Designing a minibinder against a Lawsonella DUF4439 protein

The target was a DUF4439 domain-containing protein from Lawsonella.

Target sequence: MVAGCTQGRQNTVDPLYQLLASAQSDVAAASSLRSSSAHVNDVITVRKAHIAALQAEISRQEKLWEKPATPSSSAPHTVGSLKKLRRHLTDASQEALTVVASSAGYRAGLAGSIAASCNALAKVVLS

Starting binder sequence: SEAEEKAKEVLEAKGIDVEELTENFKEQLKKNPTLAKIMKEAYGASDEDEILEAAYELIAEALS

Predicted structure:
Amino acid sequence: MVAGCTQGRQNTVDPLYQLLASAQSDVAAASSLRSSSAHVNDVITVRKAHIAALQAEISRQEKLWEKPATPSSSAPHTVGSLKKLRRHLTDASQEALTVVASSAGYRAGLAGSIAASCNALAKVVLS
Amino acid sequence: SEAEEKAKEVLEAKGIDVEELTENFKEQLKKNPTLAKIMKEAYGASDEDEILEAAYELIAEALS
Repeated sequence: MVAGCTQGRQNTVDPLYQLLASAQSDVAAASSLRSSSAHVNDVITVRKAHIAALQAEISRQEKLWEKPATPSSSAPHTVGSLKKLRRHLTDASQEALTVVASSAGYRAGLAGSIAASCNALAKVVLS
Repeated sequence: SEAEEKAKEVLEAKGIDVEELTENFKEQLKKNPTLAKIMKEAYGASDEDEILEAAYELIAEALS
């Protein structure tokens, strides 16, 4: 069999990786903007808490399967303004809502809290 | 409240475990004072119960 790279749109990776990558991107974007307002620091604080919670749950699942850890090396998308950061936070909330709809128990609760938190951050980041 | 109960009904109709959502969110609010501050500011909430109401309504509206 030729080792073709199958496009990884639907690989069996934990769907929380999508939320993790989004949170990491928001931290990177907010860090580049941190002189702009006090709420930019709040974005960093809250999204770092999401990163920690997501990594812990992903690690719990991976230990059950002894799956190798995936390097955290995604390049953040550039974000040059608070308006773009707000858009990224709004998108992150929607992404988390799709995870809520396809999850149960603790994972659905975690994703739901992330969705509400991102929406709240989006509502305040320009103020 | 009536709005909160309607939102919870929407969540349950979509198959979401509202009890688990509530417990997770309360835990995160306790661990993250910054999150509680942001939620109060964003939603005009004065306490944890009002924060939860706003969260239920947000999620329910988005899923409906």

All structures and binding outcomes here were computed, and none was measured in an experiment.

The first variant put tyrosine in place of Thr34 and glutamate in place of Tyr43, both in the binder's third helix. Thr34 had touched the target's Asp42 and Thr45, while Tyr43 lay against Ala120 and Lys123 and hydrogen-bonded to Asn119 and the backbone of Ala116 and Ala120. Predicted affinity was lower, so the starting design remained the baseline. Tyr34 touched only Thr45. Glu43 formed a salt bridge with Lys123 but lost both alanines, suggesting that charge could not replace the ring's fit.

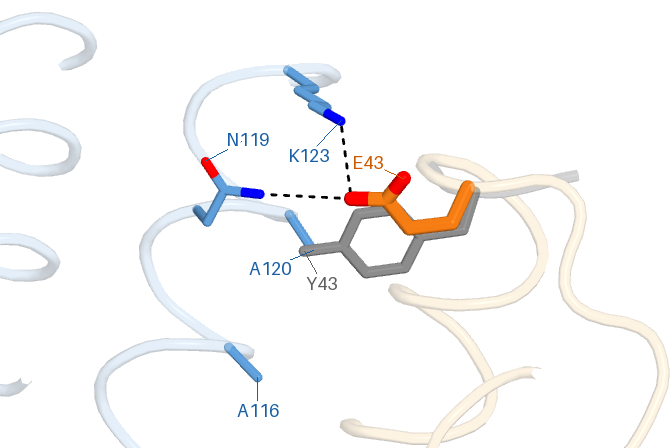
Glutamate in place of Tyr43 near Asn119 and Lys123, with the old side chain gray, the new one orange and target residues blue. In every panel, a dashed line is a polar contact in that particular model; the description keeps to bonds found in a majority of the models.

Tryptophan in place of Thr34 and asparagine in place of Tyr43 came with aspartate in place of Glu20, a second-helix residue touching the target's Gly105. The modelled interaction got weaker. Asp20 still met Gly105, but Trp34 lost Asp42, and Asn43 made only a hydrogen bond to Lys123, probably being too short to cover the tyrosine's site.

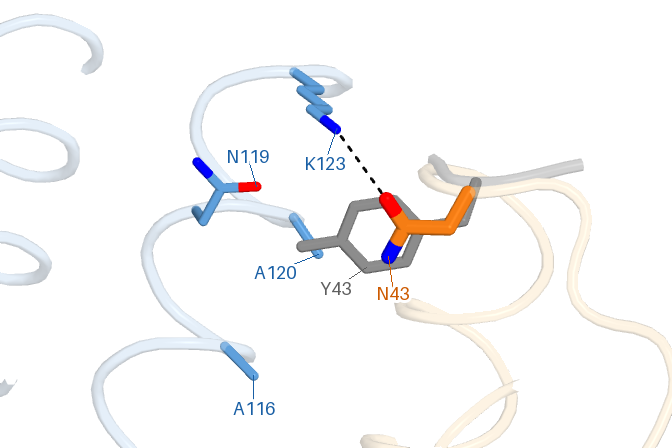
Asparagine in place of Tyr43, beside the target's Ala120 and Lys123.

Phenylalanine in place of Glu20 and tyrosine in place of Thr34 were combined with arginine in place of Met39, which met the target's Ala116 from the third helix. This was predicted to weaken binding greatly. The binder could not be placed reliably, leaving no contacts to interpret, though burying a charge against alanine may have been costly.

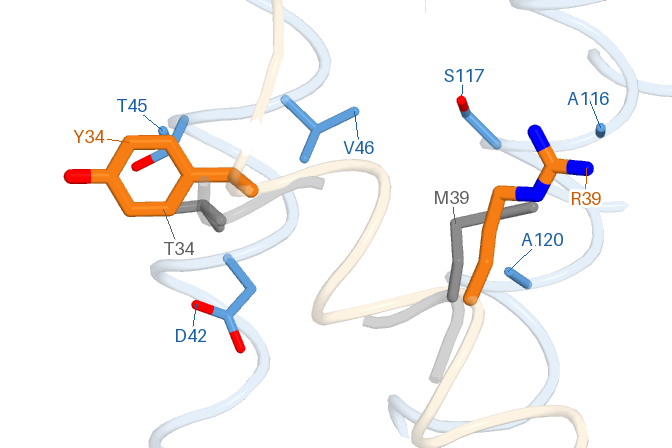
Arginine in place of Met39 and tyrosine in place of Thr34, with the target's Ala116, Asp42 and Thr45.

Next came valine in place of Asn24 in the second helix, threonine in place of Asn32 in the following loop, and valine in place of Ile38 in the third helix. On the target, Asn24 had touched Gly109 and Leu110 and hydrogen-bonded to Ser113, Asn32 had grazed Ala49, and Ile38 had met Asp42, Ala120, Leu121 and Val124. Predicted affinity rose, and this became the baseline. Val24 traded the hydrogen bond for contact with Tyr106, Thr32 settled against Val46 and Ala49, and Val38 gave up Val124. Better nonpolar coverage may explain the combined gain.

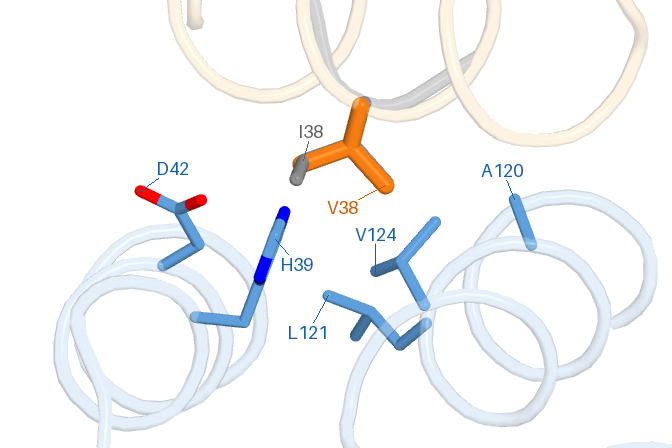
Valine in place of Ile38, among the target's Asp42, Ala120, Leu121 and Val124.

Isoleucine in place of Leu21 was paired with asparagine in place of the binder's Ala42. Leu21, in the second helix, had covered the target's Gly109 and Gly112, and Ala42, in the third, had met Ala120 and Lys123. The modelled interaction became much weaker. Ile21 lost Gly109, Asn42 touched Val124 instead of its old partners, and the binder's Glu41 and Tyr43 lost hydrogen bonds, suggesting a disturbance beyond the changed sites.

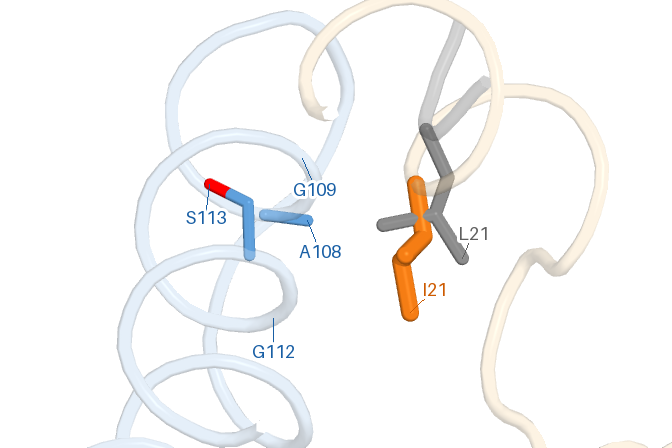
Isoleucine in place of Leu21, by the target's Gly109 and Gly112.

Another variant had glutamine in place of Glu20, leucine in place of Phe25 and phenylalanine in place of Leu35. Glu20 by now touched the target's Gly105 and Tyr106, Phe25 met Ser113 and Ala116 from the second helix, and Leu35 met Val46 and Ser117 from the third. Predicted affinity hardly moved, and the baseline stood. Gln20 kept both contacts, so charge seemed dispensable there. Leu25 lost Ala116 and Phe35 lost Val46, and the contacts do not explain why this cost nothing overall.

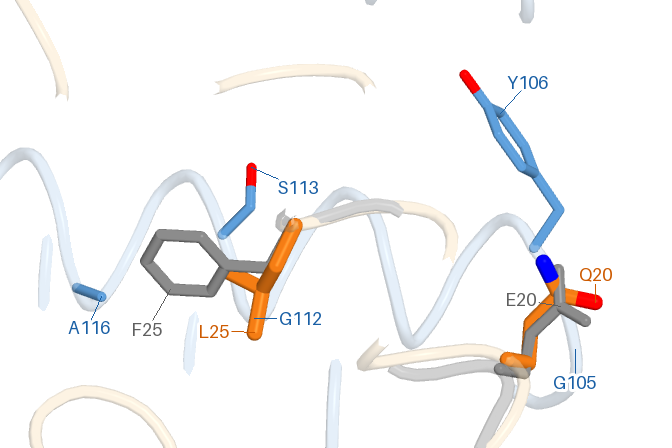
Glutamine in place of Glu20 and leucine in place of Phe25, with the target's Gly105, Tyr106, Ser113 and Ala116.

Proline in place of Tyr43 was tried with serine in place of Ile59, which rested on the target's Leu97 and Gly112 from the fourth helix. Binding was predicted to weaken sharply. The binder shifted, Pro43 made no lasting contact, and Ser59 only brushed the surface. Both removed nonpolar bulk, and proline may also have strained the helix.

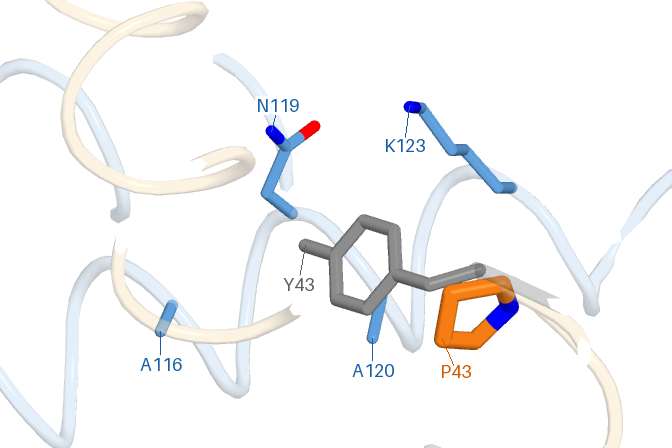
Proline in place of Tyr43, near the target's Asn119, Ala120 and Lys123.

Leucine in place of Ile59 accompanied methionine in place of Gln28, a second-helix residue then only skimming the target's Ala53, Leu110 and Ser113. The modelled interaction got stronger, and both changes entered the baseline. Met28 reached Ala49, while Leu59 kept Gly112 and the binder's Leu63 took over contact with Leu97. A flexible nonpolar chain plausibly suited the alanine better than an amide did.

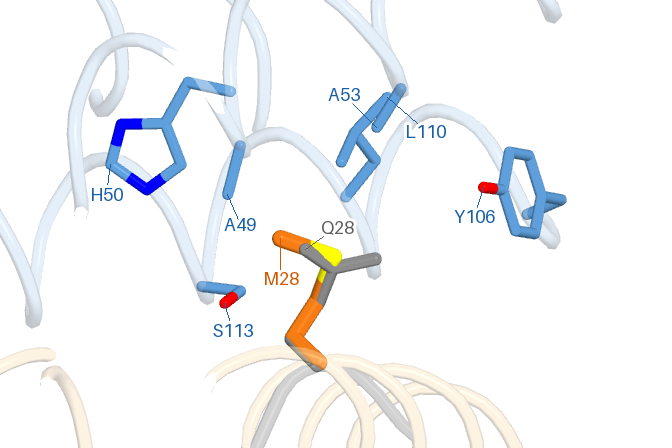
Methionine in place of Gln28, with the target's Ala49, Ala53, Leu110 and Ser113.

Tryptophan in place of Met28, methionine in place of Thr32 and asparagine in place of Leu35 altered the residues covering the target's Ala49, Val46 and Ser117. Predicted affinity fell. Trp28 moved to Ala53 and Ser113, Met32 kept only Ala49, and Asn35 hydrogen-bonded to Ser117. Neither Met32 nor Asn35 touched Val46, a loss that the new bond apparently did not offset.

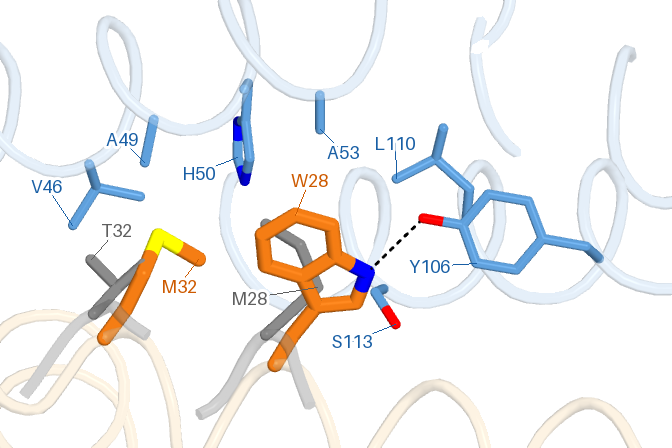
Tryptophan in place of Met28 and methionine in place of Thr32, around the target's Val46, Ala49 and Ala53.

Phenylalanine then went in place of both Met39 and Leu58. Met39 had only light contact with the target's Ala116 and Ala120, and Leu58, in the fourth helix, touched Ala116 and Asn119. The pair was predicted to strengthen binding and was carried forward. Phe39 lay across Ala116, Ser117 and Ala120, and Phe58 added Leu97 and Ala115. The rings probably filled room left by the target's small side chains, although Tyr43 lost its bond to the Ala120 backbone.

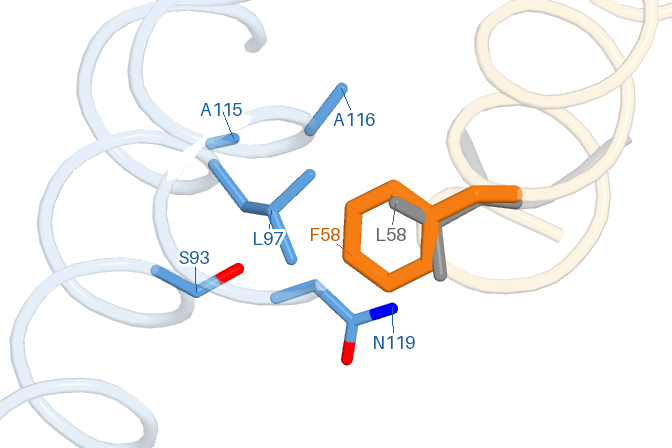
Phenylalanine in place of Leu58, against the target's Leu97, Ala115, Ala116 and Asn119.

Aspartate in place of Glu20 returned, with phenylalanine in place of Leu21, changing the residues over the target's Gly105, Tyr106, Gly109 and Gly112. The modelled interaction stayed about as strong, and neither change was kept. Phe21 added Ser113, but Asp20 lost Tyr106 and the binder's Phe25 lost Ala116, so gains and losses may have cancelled.

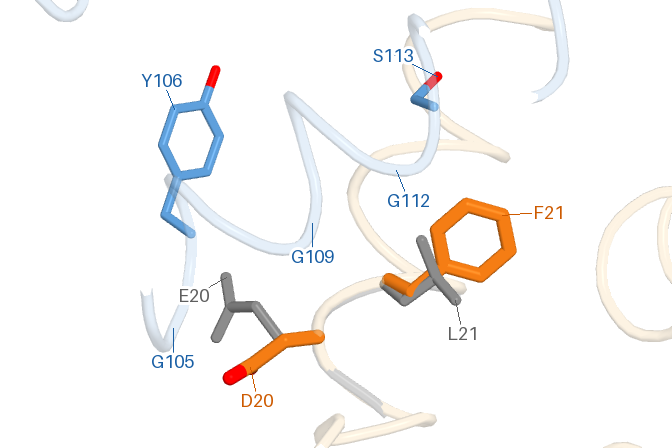
Phenylalanine in place of Leu21 and aspartate in place of Glu20, along the target's Gly105, Gly109 and Gly112.

Isoleucine in place of Phe25, leucine in place of Val38 and glutamine in place of Leu59 came together. On the target, Phe25 had met Ser113 and Ala116, Val38 had touched Asp42, Ala120 and Leu121, and Leu59 had covered Gly112. Predicted affinity was far lower. Ile25 scarcely reached Ser113, Leu38 exchanged Asp42 for Val124, and Gln59 set a polar group by Gly112. The binder's Met28, Leu35 and Lys37 also lost contacts, suggesting a generally looser fit.

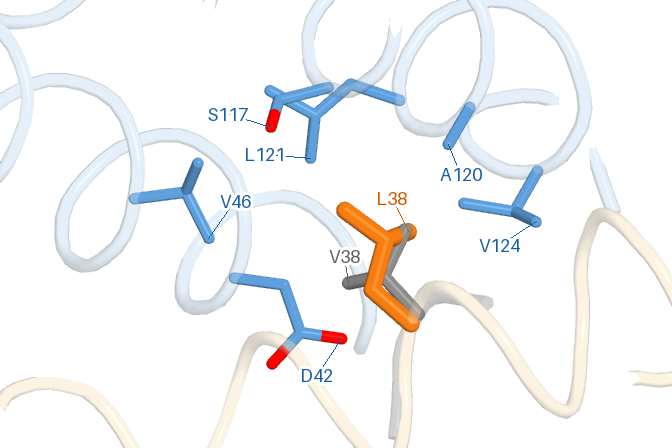
Leucine in place of Val38, with the target's Asp42, Leu121 and Val124.

Glutamate in place of Leu21 was combined with serine in place of Lys37 and phenylalanine in place of Tyr43. Leu21 had covered the target's Gly109 and Gly112, Lys37 had made a salt bridge from the third helix to Asp42, and Tyr43 still hydrogen-bonded to Asn119. Together they were predicted to weaken binding. Glu21 kept the glycines and bonded to the Ser113 backbone, but Ser37 lost steady contact and Phe43 lacked the hydroxyl for Asn119. Either lost polar link, or the new charge, could have contributed.

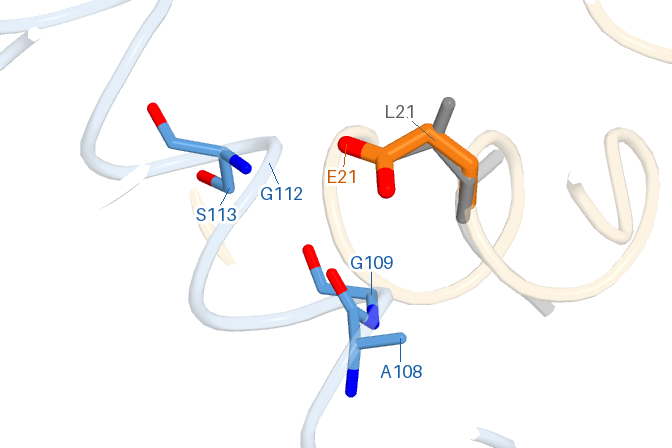
Glutamate in place of Leu21, near the target's Gly109, Gly112 and Ser113.

Valine in place of Leu35 and asparagine in place of Phe39, both in contact with the target's Ser117, joined serine in place of Ala55, which grazed Ala116 from the fourth helix. The modelled interaction weakened. Ser55 remained peripheral, Val35 kept only Val46, and Asn39 hydrogen-bonded to Ser117 but left Ala116 and Ala120. The smaller side chains probably covered too little surface.

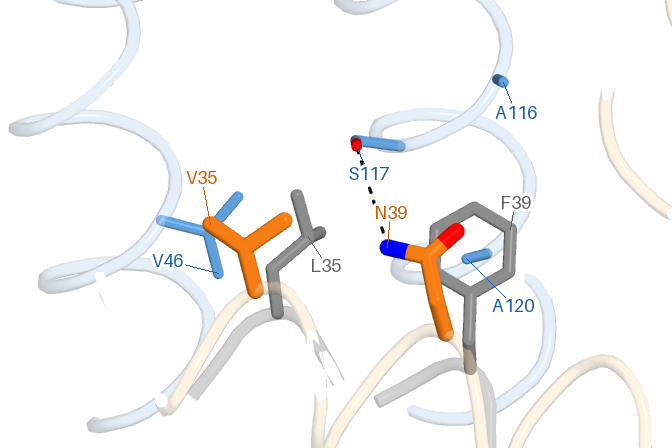
Asparagine in place of Phe39 and valine in place of Leu35, with the target's Val46, Ser117 and Ala120.

A further variant carried aspartate in place of Val24, arginine in place of Lys37 and tyrosine in place of Phe39. Val24 had touched the target's Tyr106, Gly109 and Leu110, Lys37 had paired with Asp42, and Phe39 had spanned Ala116, Ser117 and Ala120. Predicted affinity dropped. Arg37 preserved the salt bridge, Asp24 bonded to the Leu110 backbone, and Tyr39 bonded to Ser117 and the Ala116 backbone. These hydrogen bonds may not have repaid the cost of stripping water from polar groups.

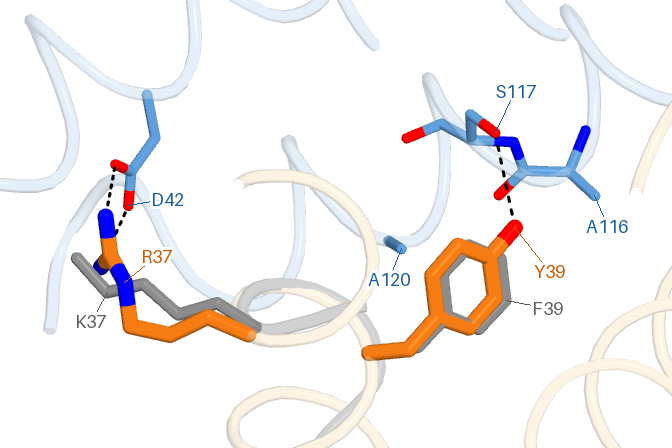
Tyrosine in place of Phe39 and arginine in place of Lys37, with the target's Asp42, Ala116 and Ser117.

Lysine in place of Thr34, which now touched the target's Asp42, Thr45 and Val46, came with methionine in place of Ala55 and tyrosine in place of Leu59, near Ala116 and Gly112 respectively. The modelled interaction was much weaker. Lys34 gained a salt bridge to Asp42 but lost Val46, Met55 added little, and Tyr59 bonded to the Gly112 backbone. The binder's Leu21, Phe25 and Met28 all lost contacts, perhaps because added bulk displaced the second helix.

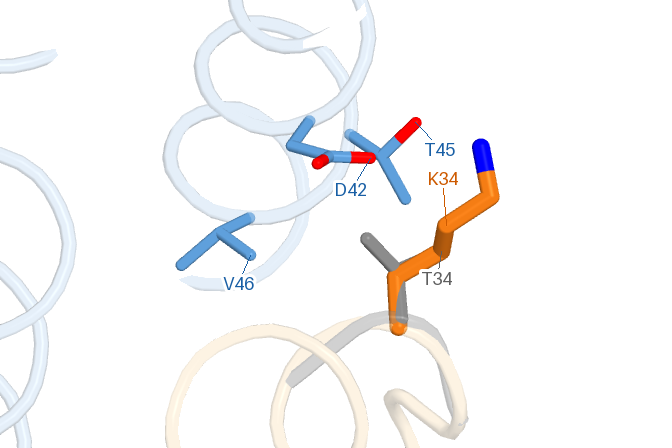
Lysine in place of Thr34, by the target's Asp42, Thr45 and Val46.

Tyrosine in place of Phe25, over the target's Ser113 and Ala116, was paired with methionine in place of Leu35, on Val46 and Ser117. This was predicted to weaken binding. Tyr25 kept its contacts and added a bond to the Gly112 backbone, while Met35 lost Val46. Since Phe35 had lost Val46 without a net penalty, burying the hydroxyl may have mattered.

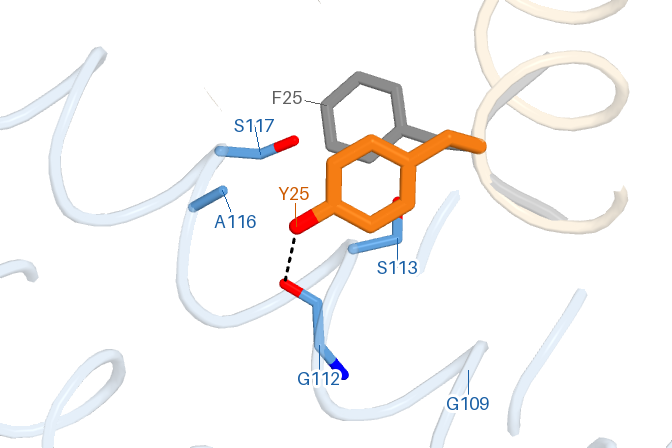
Tyrosine in place of Phe25, with the target's Gly112, Ser113 and Ala116.

Isoleucine in place of the binder's Ala42, which met the target's Ala120 and Lys123, was tried with threonine in place of Ala55, at the edge of Ala116. Predicted affinity was essentially unchanged, and the baseline was retained. Ile42 exchanged Ala120 for Val124 and Thr55 closed on Ala116, but the binder's Phe25, Lys37 and Phe39 lost contacts, apparently an even trade.

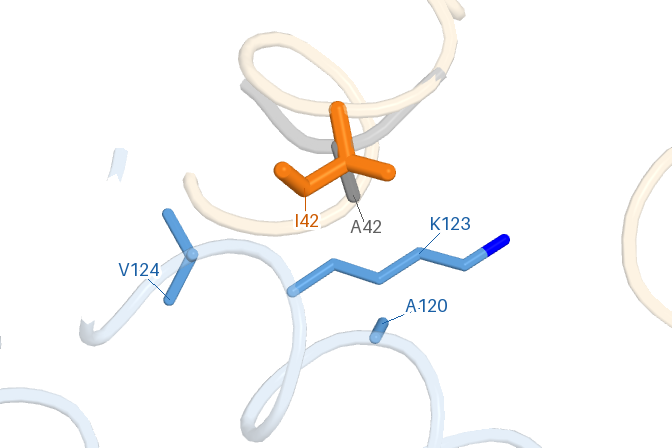
Isoleucine in place of Ala42, near the target's Ala120, Lys123 and Val124.

Valine in place of Leu35, on the target's Val46 and Ser117, was combined with leucine in place of Phe58, which spanned Leu97, Ala115, Ala116 and Asn119. The modelled interaction got weaker. Leu58 reached only Asn119, consistent with the ring being useful. Val35 again lost Ser117, and the binder's Met28 and Thr32 again lost Ala49 and Val46, so the valine may have shared responsibility.

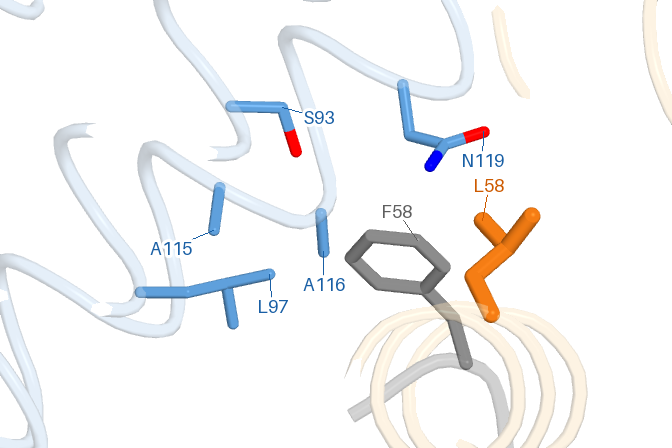
Leucine in place of Phe58, with the target's Leu97, Ala115, Ala116 and Asn119.

The best design was therefore the baseline carrying Val24, Met28, Thr32, Val38, Phe39, Phe58 and Leu59. Its predicted binding was far stronger than that of the starting design, and its interface was modelled with confidence.

Final binder sequence: SEAEEKAKEVLEAKGIDVEELTEVFKEMLKKTPTLAKVFKEAYGASDEDEILEAAYEFLAEALS

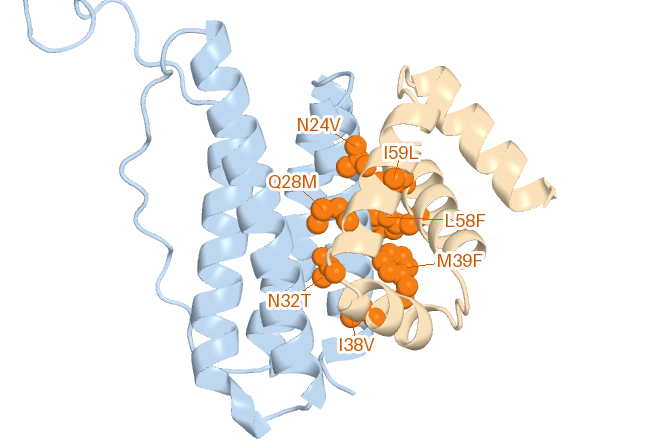
The whole final complex, with the target pale blue, the binder pale orange and side chains differing from the start as orange spheres.

The predictions favored nonpolar coverage of the target's glycine- and alanine-rich helix from Gly109 to Ala120. On the binder, that meant leucine or phenylalanine at 21, valine at 24 and 38, phenylalanine at 25, 39 and 58, and leucine at 59. Met28, Thr32, Thr34 and Leu35 covered the target's Val46 and Ala49. The favored polar links were binder Lys37 to target Asp42 and binder Tyr43 to target Asn119, while binder position 20 tolerated glutamate, glutamine or aspartate.

Because changes came in groups, individual preferences remain inferences. The predictions disfavored replacing Tyr43, enlarging Thr34, shortening Leu35 and putting polar or charged groups at binder positions 21, 25, 39 or 59, even when they made new hydrogen bonds.